Shaping a minibinder against ribosomal protein uS3

We start from an 82-residue minibinder with three helices and no settled position on its target, the KH type-2 domain of small ribosomal subunit protein uS3 from Methanococcus maripaludis. Every structure and binding outcome here is computed, not measured.

The target: IDEYFKTKLVRAGYSHIDLKKTPIGTRITVFAEKPGFVIGRKGKMVKELTETLAKEYAVKNPQIEVKQVE

The starting binder: PSRADIVRAITARVIAGIRALDVDTGEPGIQQVMRLTQQATDDYLDETGIKVSDDEWAIIFNRVFARSKRAARARQAAKANQ

Folding the sequences together gives this model.
Amino acid sequence: IDEYFKTKLVRAGYSHIDLKKTPIGTRITVFAEKPGFVIGRKGKMVKELTETLAKEYAVKNPQIEVKQVE
Amino acid sequence: PSRADIVRAITARVIAGIRALDVDTGEPGIQQVMRLTQQATDDYLDETGIKVSDDEWAIIFNRVFARSKRAARARQAAKANQ
Repeated sequence: IDEYFKTKLVRAGYSHIDLKKTPIGTRITVFAEKPGFVIGRKGKMVKELTETLAKEYAVKNPQIEVKQVE
Repeated sequence: PSRADIVRAITARVIAGIRALDVDTGEPGIQQVMRLTQQATDDYLDETGIKVSDDEWAIIFNRVFARSKRAARARQAAKANQ
């Protein structure tokens, strides 16, 4: 997962992710310098990332959050 | 107007909208910032005929999001000091 995000989010200044299991799914916190590029216009990028986690990485009910790193 | 002026004007509009929301909520979430940014860019296009690029949209979002985090931190600090 980390390698996928590293490759996909180069423009966003990807740093790392934090995964936490919750009772309803998996919370993925993406740390990046430019959260706007993680989300994309109309949320296009974050939707694509969520789908890939569900389809290709079998993550149950993935919930992506974004935090800005300085 | 220059591209930088356009980005600055839209950024200011989004910040004003978030400031209005601070009364009702704490820290605005990513979805709220995204909606307000999209609304402000659409409004600006409707008013001026000037469309921002996807890169400019991301820059506006990044500035607004960073500003909203700083404002939320300041509110939390003020409450802690009472």

Each candidate makes substitutions in the current lead, the best binder so far, and is compared with it.

We begin with R3E/G26D/R67K, in helix 1, a loop and helix 3, where we have no reliable contacts to consult. The set is predicted to be neutral for binding. None of the new residues touches the target steadily, and we keep the starting design.

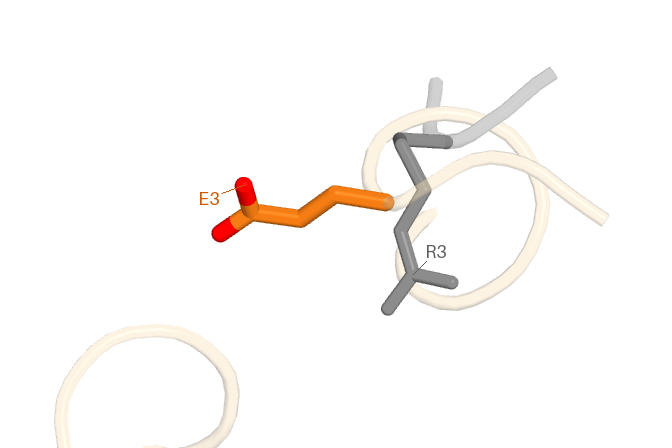
R3E, with the old side chain gray and the new one orange; target residues, blue in close-ups, are too distant to appear. Only one of the repeated predictions is pictured each time, with dashes for its possible hydrogen bonds; the discussion ignores those that don't recur across predictions.

Next, M34Y/T41Q/F65A alters helices 2 and 3 of the same unplaced binder. Our model estimates that it diminishes binding. The position remains uncertain, so contacts cannot tell us why.

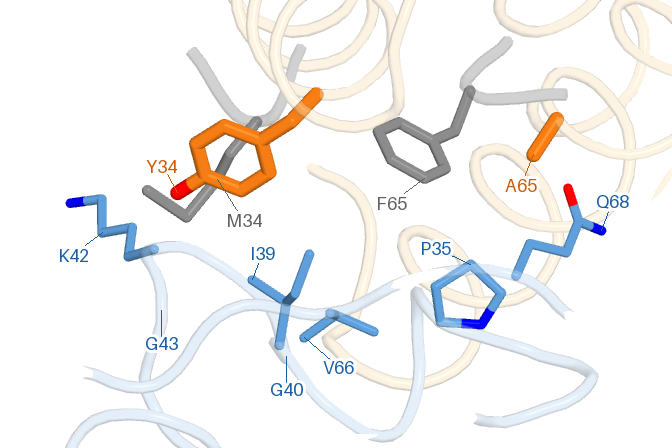
M34Y/F65A, with target residues including P35, I39 and Q68.

M34N/D54K/W57S makes two hydrophobic positions polar and reverses a charge, again in helices 2 and 3. We drop this variant, which is predicted to bind worse. Once more, there is no dependable interface to interpret.

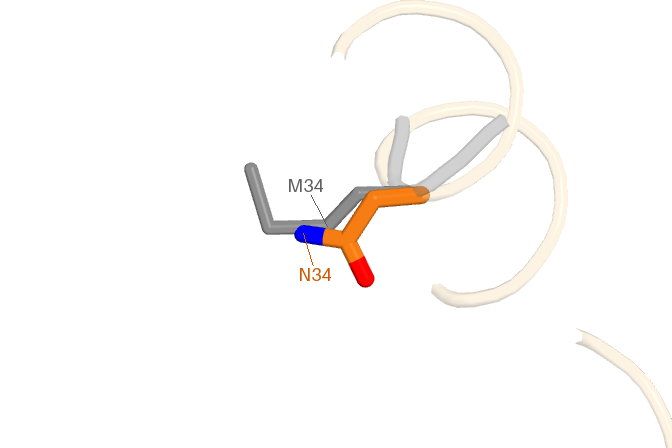
M34N, with the old binder laid onto the new pose and no target residue in range.

Now consider G26D/N62D/F65Y, which revisits the loop and changes two helix 3 residues with no established partners. It is favorable for predicted binding and becomes the current lead. Binder D62 rests against target K34 and hydrogen bonds to the backbone of target G36, while binder Y65 meets target P35 and Q68. D26 makes no steady contact. Plausibly, helix 3 is anchored by a short acid beside a lysine and an aromatic ring against a proline, though neither substitution is tested alone.

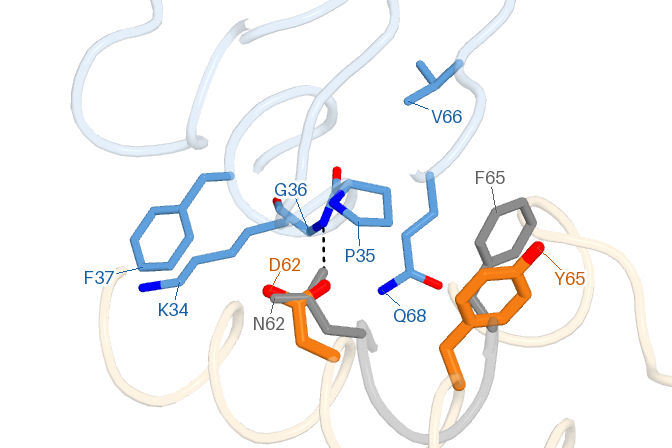
N62D/F65Y, with target K34, P35, G36 and Q68.

W57D/F61L/D62L changes D62 along with W57, which lies against target G40 and R41, and F61, which covers target P35, G36 and I39. Our model estimates that binding falls sharply, and it can no longer place the binder. Glycines leave the target's backbone exposed, and broad aromatic rings probably cover it better than smaller side chains.

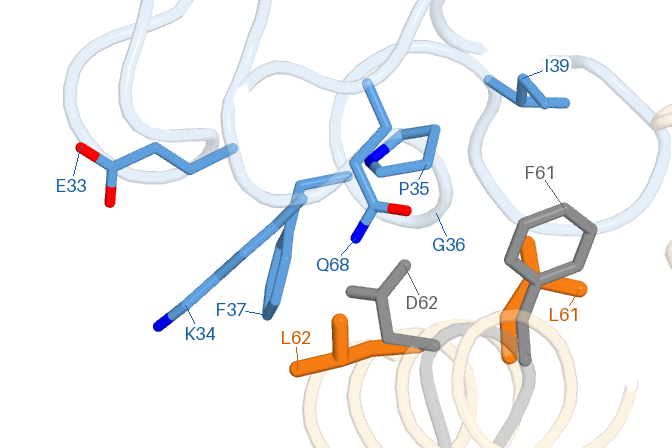
F61L/D62L laid onto the earlier pose, with target K34, P35, G36 and I39.

V52S/F61I/D62P returns to F61 and D62 and adds loop residue V52, whose backbone hydrogen bonds to target R41. This is one to drop, with far worse predicted binding and no reliable pose. Proline cannot supply aspartate's hydrogen bond and may also distort helix 3.

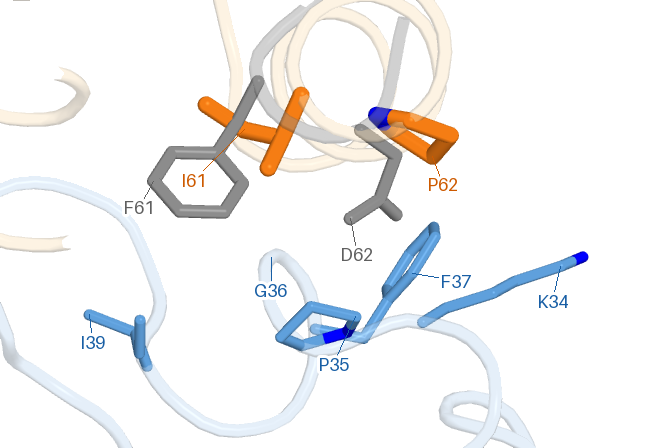
F61I/D62P laid onto the earlier pose, with target K34, P35, G36 and I39.

In K51M/D62R/K69M, D62 changes alongside two lysines: K51, near the like charge of target R41, and K69, hydrogen bonded to target Q68. The combination is strongly unfavorable for predicted binding, and the binder loses its defined position. Arginine beside target K34 may introduce repulsion and crowding that outweigh any relief in the loop.

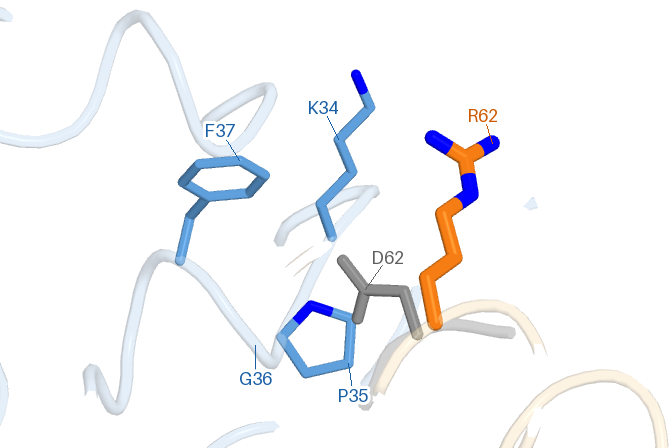
D62R laid onto the earlier pose, with target K34 through F37.

Take D24G/M34Q/S53E. Loop residue D24 has no steady partner, M34 in helix 2 grazes target I39 and G43, and loop residue S53 brushes target R41. Our model estimates that the set boosts binding, so we carry it forward. Of the new residues, only Q34 reaches the target, lightly, at I39. Elsewhere, binder Q38 gains a hydrogen bond to the backbone of target K42, while binder I30 loses its packing with target I39 and binder V52 its bond to target R41. A small shift in seating may be responsible.

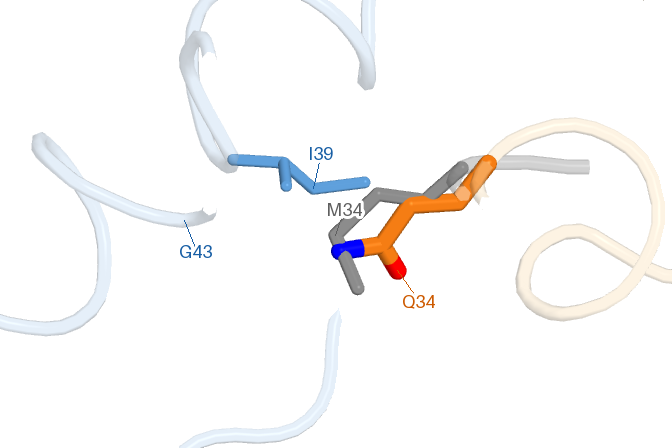
M34Q, with target I39 and G43.

D54E/D62Q/K69Y lengthens D54, which forms salt bridges with target R41 and K44, and replaces the hydrogen bonding partners of target G36 and Q68. We discard the variant, which is expected to bind far worse. Its placement is uncertain, perhaps because these polar contacts depend on side chain reach as well as chemistry.

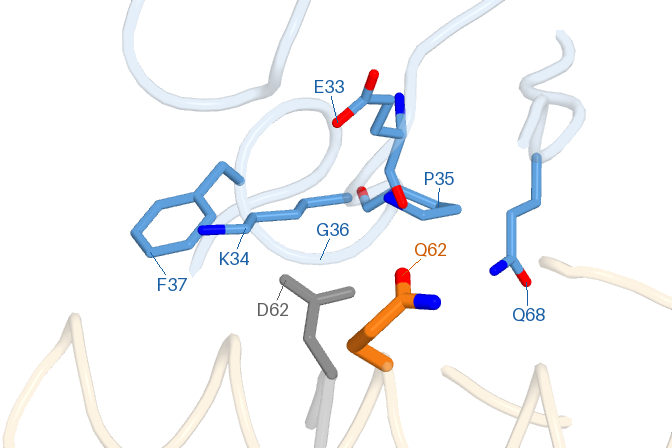
D62Q, with target residues including K34, G36 and F37.

Q34M/I59E/Y65F undoes two earlier substitutions, one beside target I39 and one against target P35 and Q68, and puts an acid where binder I59 meets target F37. It is predicted to be unfavorable for binding. M34 and F65 keep their predecessors' contacts, but E59 only skims target K34 and F37. Binder Q38 loses its hydrogen bond as V52 regains its own. Poorer hydrophobic cover for target F37 is one likely cost.

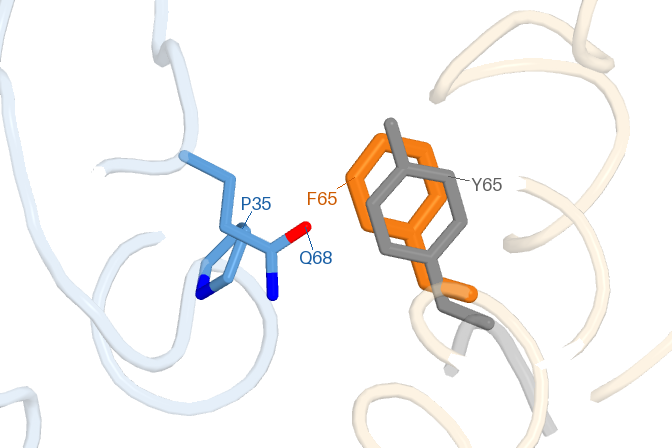
Y65F, with target P35 and Q68.

Q38Y/D55E/W57E involves Q38's bond to target K42, D55's salt bridge with target R11, and W57's seat on target G40 and R41. Our model estimates greatly diminished binding, and no clear pose emerges. Losing the tryptophan's flat surface could explain this, although either companion substitution may contribute.

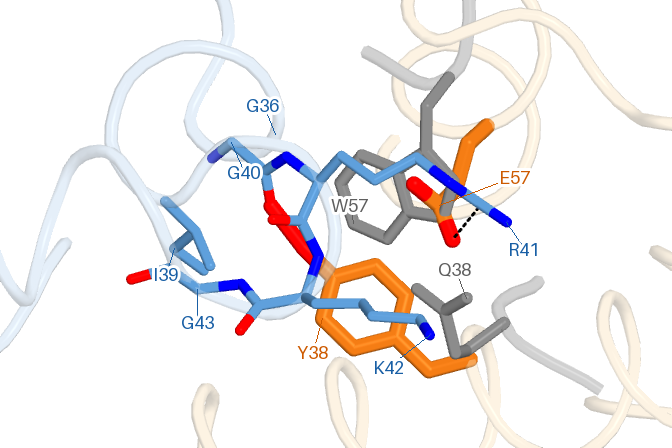
Q38Y/W57E, with target residues including G40, R41 and K42.

W57Q/D62Q/Y65Q places glutamine along helix 3, at positions facing target G40 and R41, K34 and G36, and P35 and Q68, respectively. We drop it for far weaker predicted binding. The binder cannot be placed reliably, suggesting that flexible amides are poor substitutes for two rings and a short acid.

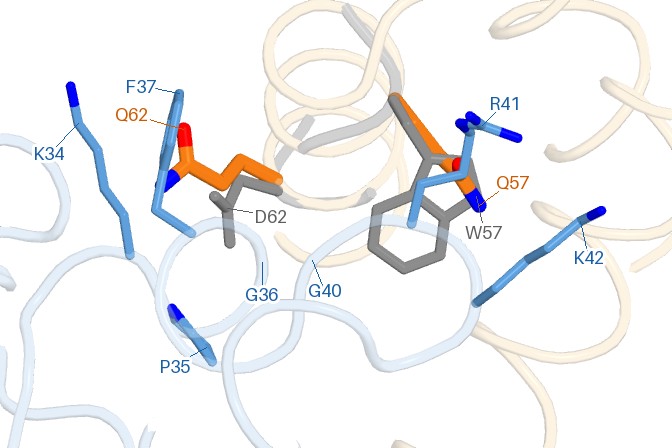
W57Q/D62Q laid onto the earlier pose, with target K34, G36, G40 and R41.

A12P/V33I/R75I changes one residue in each helix, none in steady contact with the target. It is strongly favorable for predicted binding and becomes the current lead. The new residues make no steady contact either. However, binder Q31 now packs against target E65, and binder E27 against target K67, despite the like charge of target E65 nearby. Binder K51 no longer sits near target R41, while binder Q38 loses its hydrogen bond and binder Y65 leaves target Q68. The helices may have resettled, but the contacts do not explain so large a gain.

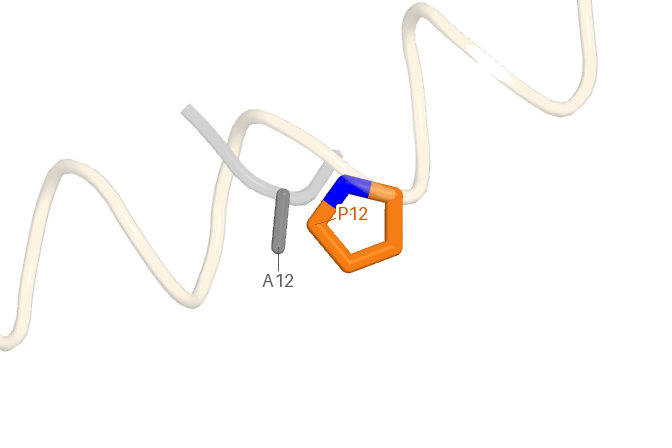
A12P, with the old binder laid onto the new pose and no target residue in range.

E27K/D54E/D62S reverses the charge near target E65 and K67, lengthens the salt bridge partner of target K44, and shrinks D62. Our model estimates a steep loss of binding. K27 has no steady contact, E54 bonds to the backbone of target R41, and helix 2 rearranges its contacts. Binder I59 also leaves target F37. Notice that S62 retains the contacts with target K34 and G36, so that hydrogen bond alone seems insufficient.

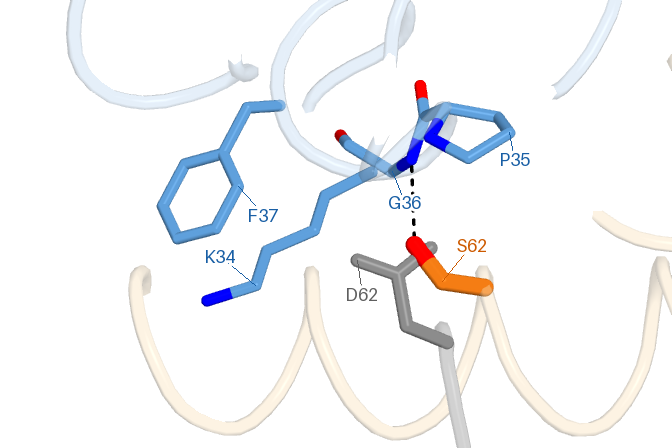
D62S, with target K34 through F37.

D46N/D62I/K69Q removes the charges of D46, which bridges from helix 2 to target R41 and K42, of D62, and of K69, the partner of target Q68. We let this variant go, as it is predicted to bind far worse. N46 disengages, Q69 only grazes target Q68, and I62 lies against target K34 and F37 without the backbone hydrogen bond. Lost charge pairing and hydrogen bonding probably both matter.

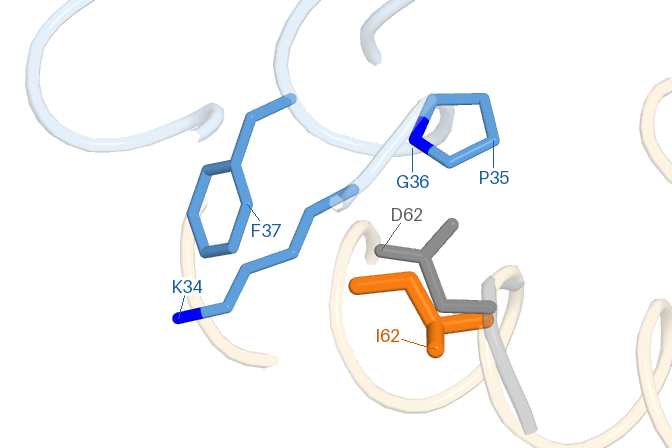
D62I, with target K34 through F37.

A58Q/D62E/Y65I enlarges A58, which nestles against target G36 and F37, lengthens D62, and replaces the ring on target P35. It is highly unfavorable for predicted binding. Q58 touches target K34, G36 and F37, but neither E62 nor I65 holds a steady contact. The glutamine may wedge the helix away, or glutamate may have the charge without the fit.

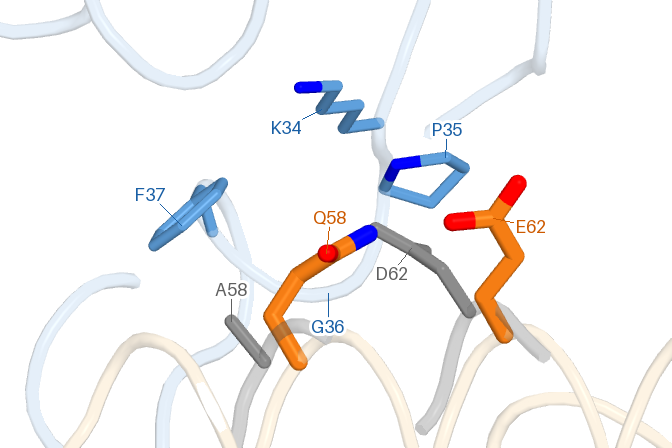
A58Q/D62E, with target K34 through F37.

The best design therefore carries G26D/N62D/F65Y, D24G/M34Q/S53E and A12P/V33I/R75I. It has a confidently modelled interface and is predicted to bind far better than the start.

Its sequence: PSRADIVRAITPRVIAGIRALDVGTDEPGIQQIQRLTQQATDDYLDETGIKVEDDEWAIIFDRVYARSKRAARAIQAAKANQ

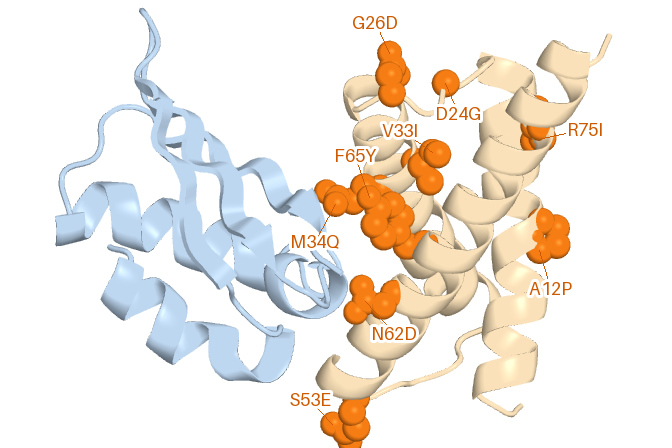
The final complex, with the target pale blue, the binder pale orange, and side chains that differ from the start as orange spheres.

So what does this target want? The predictions favor a helix laid along the target's stretch from K34 to R41. On the binder, that means aromatic W57, F61 and Y65 over the target's glycines and proline, a small A58, and hydrophobic I59 against target F37. They favor aspartate at binder position 62: every candidate replacing it fares far worse, though always with other substitutions alongside.

Around that core, the favored design offers acids to a basic surface: D46 to target R41 and K42, D54 to target K44, and D55 to target R11. Binder Q31 and Q34 hydrogen bond to the backbone of target V66, binder Q38 rests on target I39, and binder K69 bonds to target Q68. The predictions argue against stripping the rings, crowding position 58, or neutralizing or lengthening those acids. They also suggest exploring positions outside the interface, where substitutions can accompany a large gain in predicted binding.